Mutating a nanobody against an SseB C-terminal domain-containing protein

The target was the SseB protein C-terminal domain-containing protein from Arenimonas oryziterrae.

Target sequence, possibly a single domain: MSAEWEQLDRTAKSAMTAVLKKYRDVQCAYLLKRFDEGGVSHFTLSIVFDGEANSEAINAAISAFAGVAPPEKELEVLLLTPDLQRKVIAQAKAEPFYVRD

Starting nanobody, numbered sequentially rather than by an antibody scheme: QVQLVESGGGLVQAGDSLRLSCAASGRTLDLLTIAWFRQAPGKEREFVAAIKLSTSSTYYADSVRGRFTISKDNAKNTVNLRMNSLKSEDTAIYYCAAIFMLGRFFLTSAEDYEYWGQGTQVTVSS

A model of the two together, with the target as the first chain:
């Protein structure tokens, strides 16, 4: 795991936390690394909402990521139901970087 | 939350074309990635093609690239799979699947998709 990836991970989590706090319907969020079939890694923001997806919150998080990431790095966004959250996150052993107070 | 209904399957001859449709209903449909999977007898479900409804970006399995086309019809809230130059190995039950995922990345494993239709049979006779 490269130092560049670790720095972007920390910086992106900080920037996205600052905007996600403004949306009370965002329950929690994860930032995970996924690999495509070519072995290229992607950052995936996985979000749990208290109901229907909030496009304003999603767009704010995408914009926050873009503000700190190199232009060629894109953010993938996955919306989690409770069942999908358990399945995907348990397999990755991930902890949320953001949890609503 | 999302319901998917496939249609358009049938029996055709090798070399023929066929068009499958997936009707989506629910909320926030524009945030979906919709994919087609297929399952031949005795095999696991395999990825065929996918489309991001937000961008119309598409992705194809190598085995169908150049022969199959996935597209969307916003007026009907449908995703279509046009299958040209059909071969006997294309015989399968075709499933429409969906997940709320944005970005350029395409999930190609069936276990990653949350919403599924009931499937439609495509049989290609030689």

Every structure and binding outcome here was predicted, and none was measured.

The first mutant combined R27G in CDR1 with G103K and Y115F in CDR3, and was a far poorer predicted binder than the start. R27 had formed a salt bridge with target E52, which glycine cannot make, while G103 and Y115 had only grazed the target. The mutant could not be placed reliably, so no single cause could be identified.

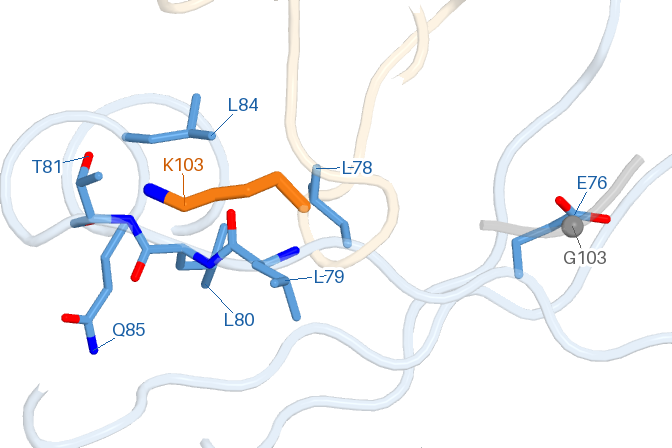
G103K, overlaid on the earlier design's pose, with the old residue in gray, the new in orange, and target residues including E76, L78 and L79 in blue. Each close-up shows one of several predicted models, with close polar atoms joined by dashes; the text counts only contacts that most of the models share.

Y59S in CDR2 and M101R in CDR3 were together predicted to strengthen binding, and both entered the running best. M101 had brushed target E76, V77 and L78, whereas arginine made a salt bridge with E76. That charge pairing plausibly outweighed two losses: the hydrogen bond from binder Y59 to target E37, and the packing of binder F105 against target D36.

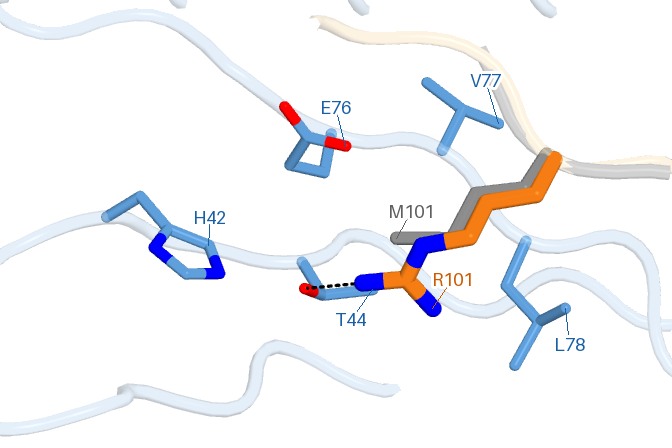
M101R with target H42, T44, E76, V77 and L78.

R27Y with E111D in CDR3 left predicted binding about the same, and neither was kept. Tyrosine rested against target E52 as arginine did in the running best, and binder position 111 retained its backbone hydrogen bond with target K87. Neither contact seemed to need the original side chain.

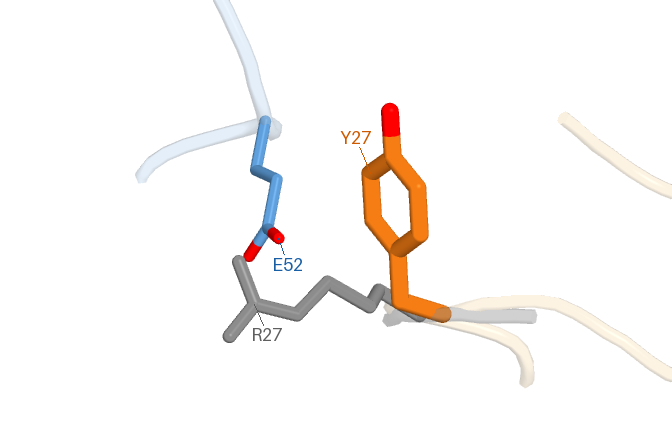
R27Y beside target E52.

The CDR3 mutant L102Y with E114F badly underperformed in silico. L102 had lain against target V77, their backbones hydrogen-bonded, and E114 had hydrogen-bonded to target T81 near the like charge of target D83. The aromatic rings may have fitted poorly, but no dependable complex emerged to show how.

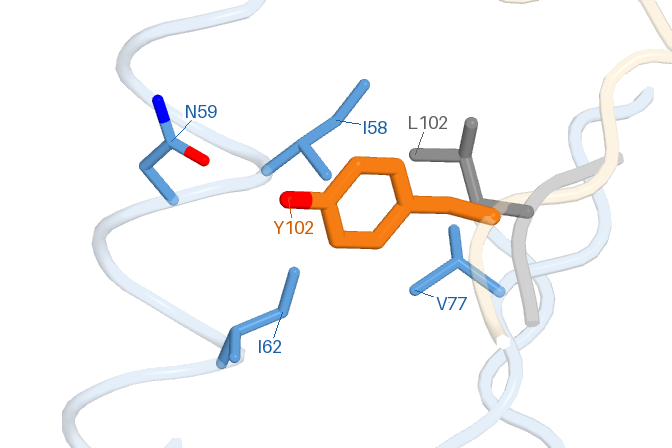
L102Y with target I58, N59, I62 and V77.

Combining R27D, F100L and E111M gave a much poorer predicted binder, with no trustworthy placement. Aspartate at 27 might have repelled target E52. F100, in CDR3, had covered target L79 and paired with its backbone, and E111 had made a backbone hydrogen bond with target K87. Any of these contacts could have suffered.

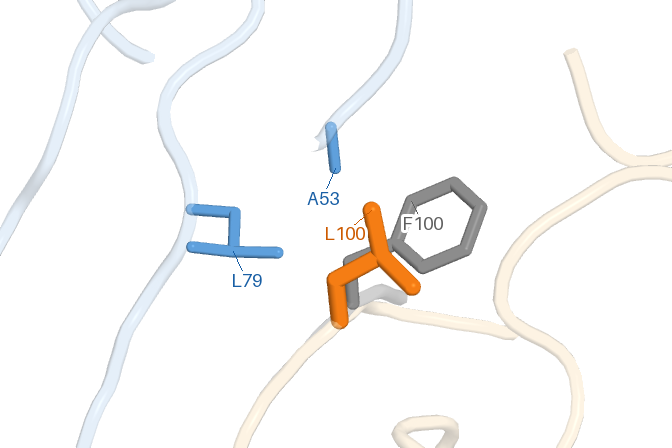
F100L with target A53 and L79.

Y115W alone was predicted to weaken binding. Tyrosine had scarcely reached target T81, whereas the larger tryptophan packed against it. The added contact did not explain the decline, and Y115 stayed.

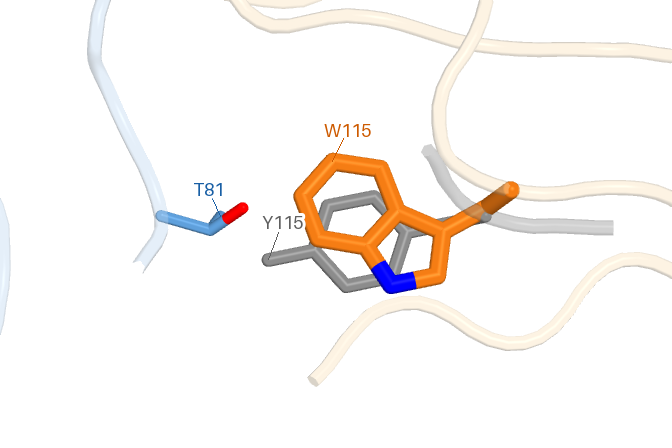
Y115W beside target T81.

F100P underperformed the running best in silico and was set aside. Proline kept the packing and backbone hydrogen bond with target L79, presumably through its carbonyl since it has no amide hydrogen, and also reached target L84. Binder L31 gained contact with target L79, but binder R27 lost target E52, suggesting a costly shift in CDR1.

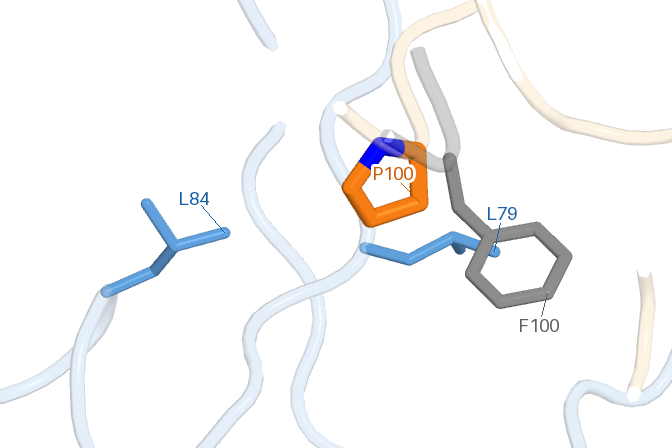
F100P with target L79 and L84.

The mutant carrying R27Y, F100L and L102M was a far poorer predicted binder. The old residues had contacted target E52, L79 and V77 respectively, and the new contacts could not be modelled with confidence. Because R27Y had been tolerated earlier, the CDR3 mutations were the likelier causes.

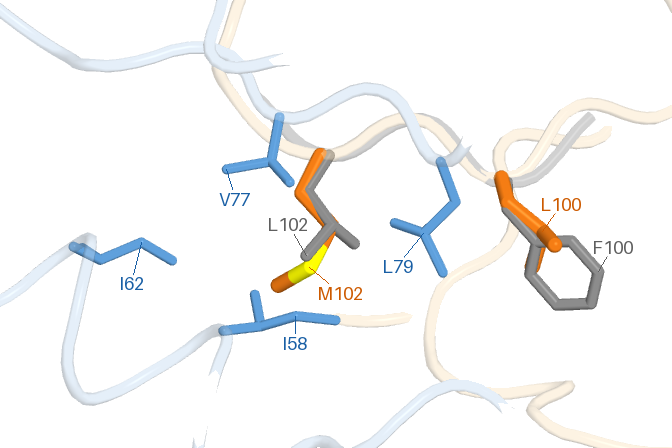
F100L and L102M with target I58, I62, V77 and L79.

R104Y, in CDR3, was predicted to weaken binding sharply. Arginine had lain along target E74, formed a salt bridge with it, and made a backbone hydrogen bond with target E76. With tyrosine, no convincing bound arrangement was found. This acidic patch probably needed the positive charge, which an aromatic ring cannot supply.

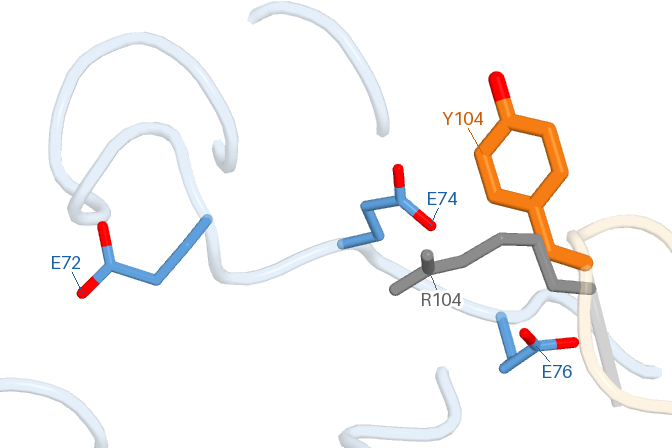
R104Y with target E72, E74 and E76.

T28I in CDR1, paired with Y115I, underperformed by a wide margin in silico. T28 had only skimmed target E52 and A53, as Y115 had target T81, yet the mutant had no reliable position on the target. Such light contacts did not account for so large an effect.

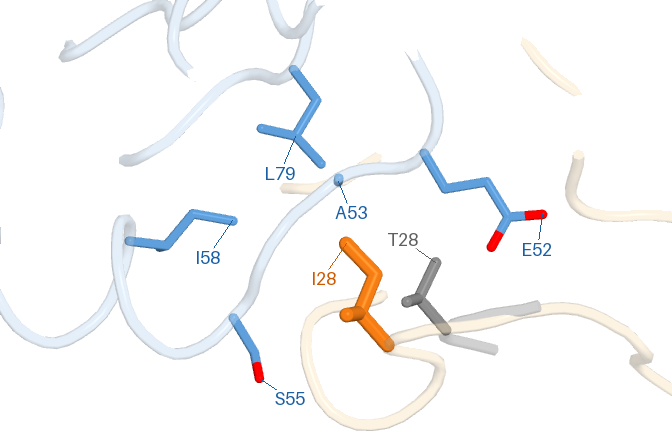
T28I with target E52, A53, S55, I58 and L79.

The charge reversal E114K made a much poorer predicted binder. Glutamate had sat near target D83, so lysine might have relieved a repulsion, but the resulting complex was too uncertain to interpret. Perhaps the hydrogen bond from E114 to target T81 mattered more, or the lysine was repelled by target K87.

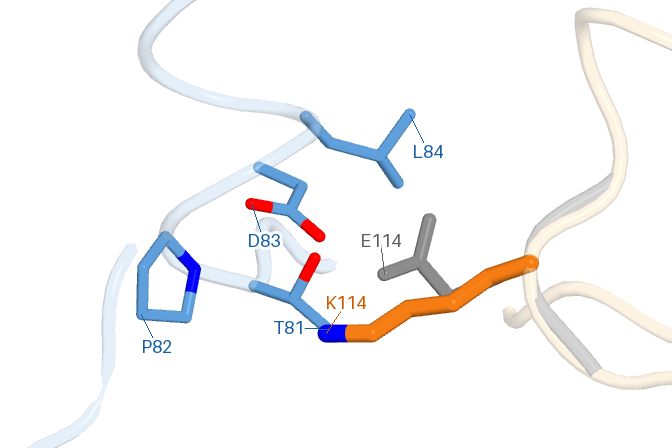
E114K, overlaid on the earlier design's pose, with target T81, P82, D83 and L84.

L31K, in CDR1, was predicted to weaken binding. Leucine had loosely bordered target A53, S55, I58 and L79, while lysine hydrogen-bonded to S55 and pressed against S55 and I58. Drawing a charge out of water into this partly hydrophobic spot may have cost more than the new contacts returned.

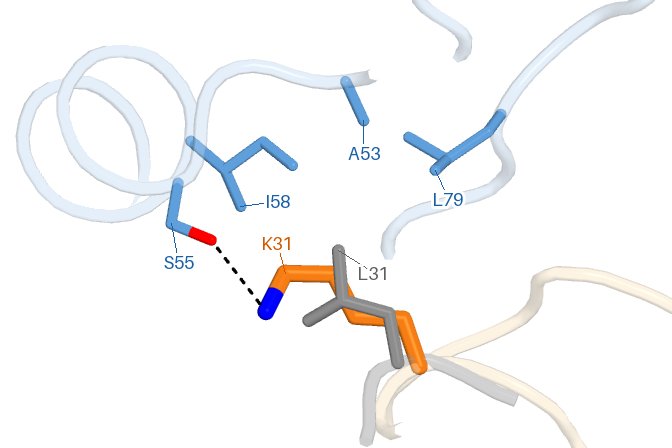
L31K with target A53, S55, I58 and L79.

L102M alone roughly matched the running best in silico and was not adopted. Methionine preserved the packing and backbone pairing with target V77 and extended to target I58 and L79. Its tolerance pointed to F100L as the main liability in the R27Y, F100L and L102M mutant, although a combined effect remained possible.

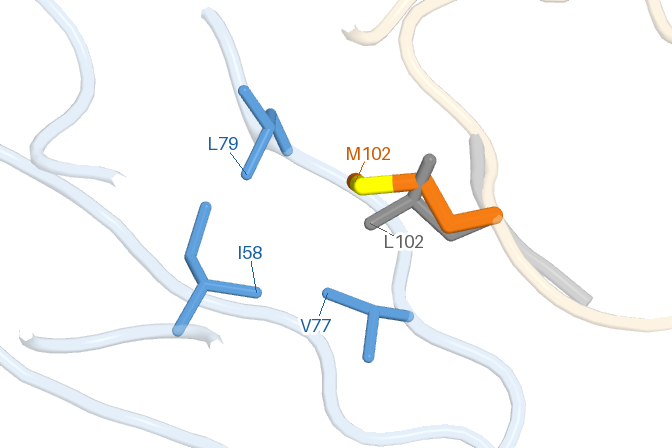
L102M with target I58, V77 and L79.

I99T with L102Y, both in CDR3, was predicted to weaken binding severely, and no credible complex was obtained. I99 had nestled against target L78 and L84, a hydrophobic pair less suited to small, polar threonine. Tyrosine may also have been too bulky beside target V77, though L102Y was never tested alone.

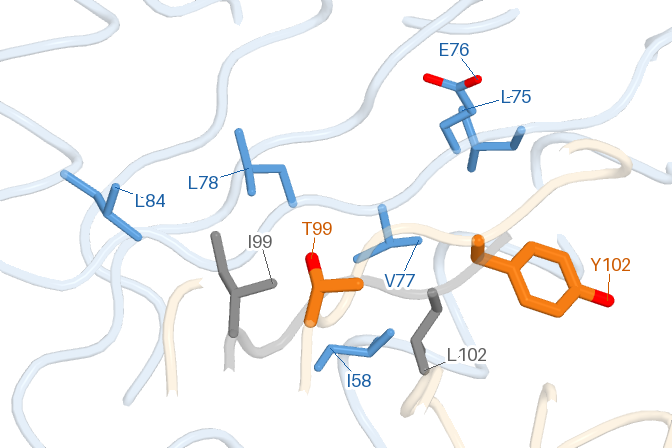
L102Y and I99T with target residues including I58, V77, L78 and L84.

Together, T28D, I99V and R101W greatly underperformed in silico. D28 gained packing with target E52 and A53 and a hydrogen bond to the A53 backbone, but the shorter V99 nearly lost target L78 and L84. W101 spread over target R34, T44, E76 and L78 at the expense of the E76 salt bridge, and binder F105 lost its backbone hydrogen bond to that glutamate. These losses apparently outweighed the gains, which included backbone pairing between binder G103 and target V77.

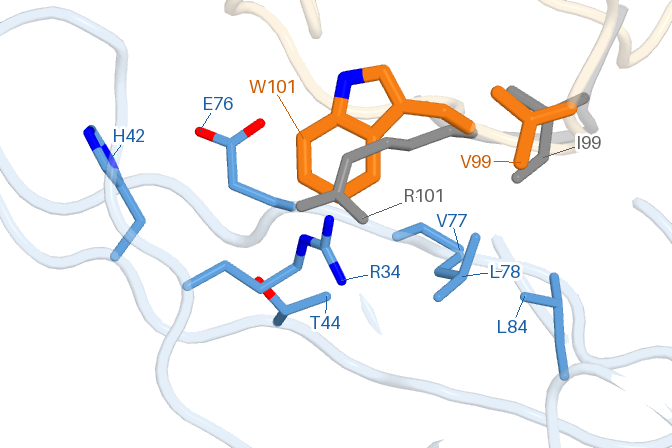
R101W and I99V with target residues including R34, T44, E76, L78 and L84.

Together, T28D, D30G and F100P outperformed the running best in silico, and all were carried forward. D28 again settled against target E52 and A53 and hydrogen-bonded to the A53 backbone, despite sharing a negative charge with E52. P100 held target L79 and added L84, while CDR1 position 30 had no stable contact before or after. Binder R27, L31 and F105 gained packing with target G51, L79 and D36 respectively, and binder E114 lost its hydrogen bond to target T81. Since F100P alone had underperformed, the CDR1 mutations may have helped that loop accommodate the proline, but their separate contributions were not resolved.

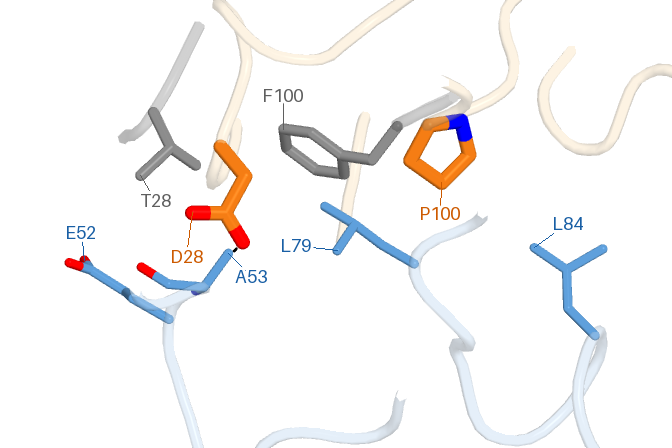
F100P and T28D with target E52, A53, L79 and L84.

F105L, in CDR3, gave a better predicted binder and was kept. Leucine maintained the packing against target D36 and the backbone hydrogen bond with target E76, and added close contact with target H42 and E76. The smaller, branched side chain probably fitted among these strand residues more snugly than a flat ring.

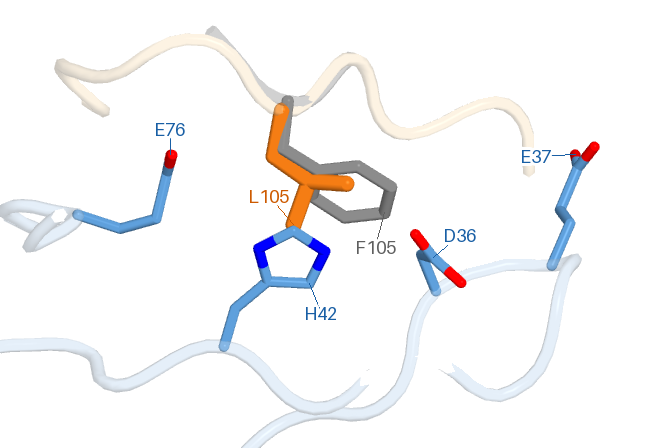
F105L with target D36, E37, H42 and E76.

The overall best design carried T28D, D30G, Y59S, F100P, M101R and F105L. It was a far better predicted binder than the start, with a confidently modelled interface.

Final sequence: QVQLVESGGGLVQAGDSLRLSCAASGRDLGLLTIAWFRQAPGKEREFVAAIKLSTSSTSYADSVRGRFTISKDNAKNTVNLRMNSLKSEDTAIYYCAAIPRLGRLFLTSAEDYEYWGQGTQVTVSS

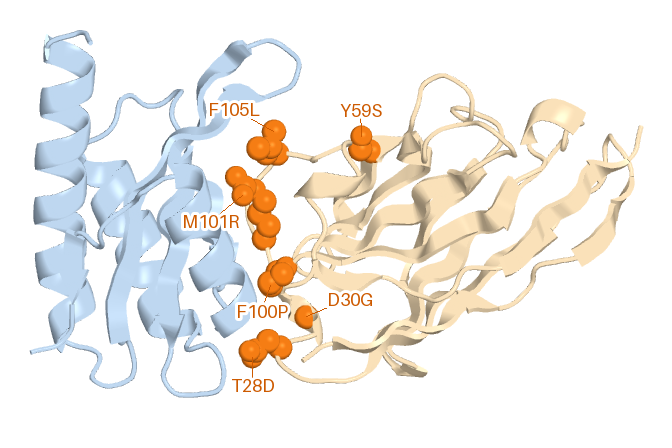
The whole final complex, with the target in pale blue, the binder in pale orange, and side chains that differ from the start as orange spheres.

Overall, the predictions favored a CDR3 whose backbone hydrogen-bonded along the target strand from E76 to L79, through binder positions 100, 102, 104 and 105. They favored arginines at 101 and 104, facing target E76 and E74, and well-fitted nonpolar side chains around them: isoleucine at 99 against target L78, leucine or methionine at 102 against target V77 and I58, and leucine at 105 beside target D36 and H42. Proline at 100 was favored only alongside D28 and G30 in CDR1. Acidic residues suited the far end of CDR3, where binder D112 and E114 formed salt bridges with target R34 and K87 in the final model.

The predictions disfavored tyrosine at binder position 104, lysine at 31 or 114, and tryptophan at 115. Less certainly, because these appeared only in combinations, they disfavored smaller residues at 99, leucine at 100, tryptophan at 101 and tyrosine at 102. Extra contact alone was a poor guide, and predicted binding was better served by matching charges and fitting side chains to the available space.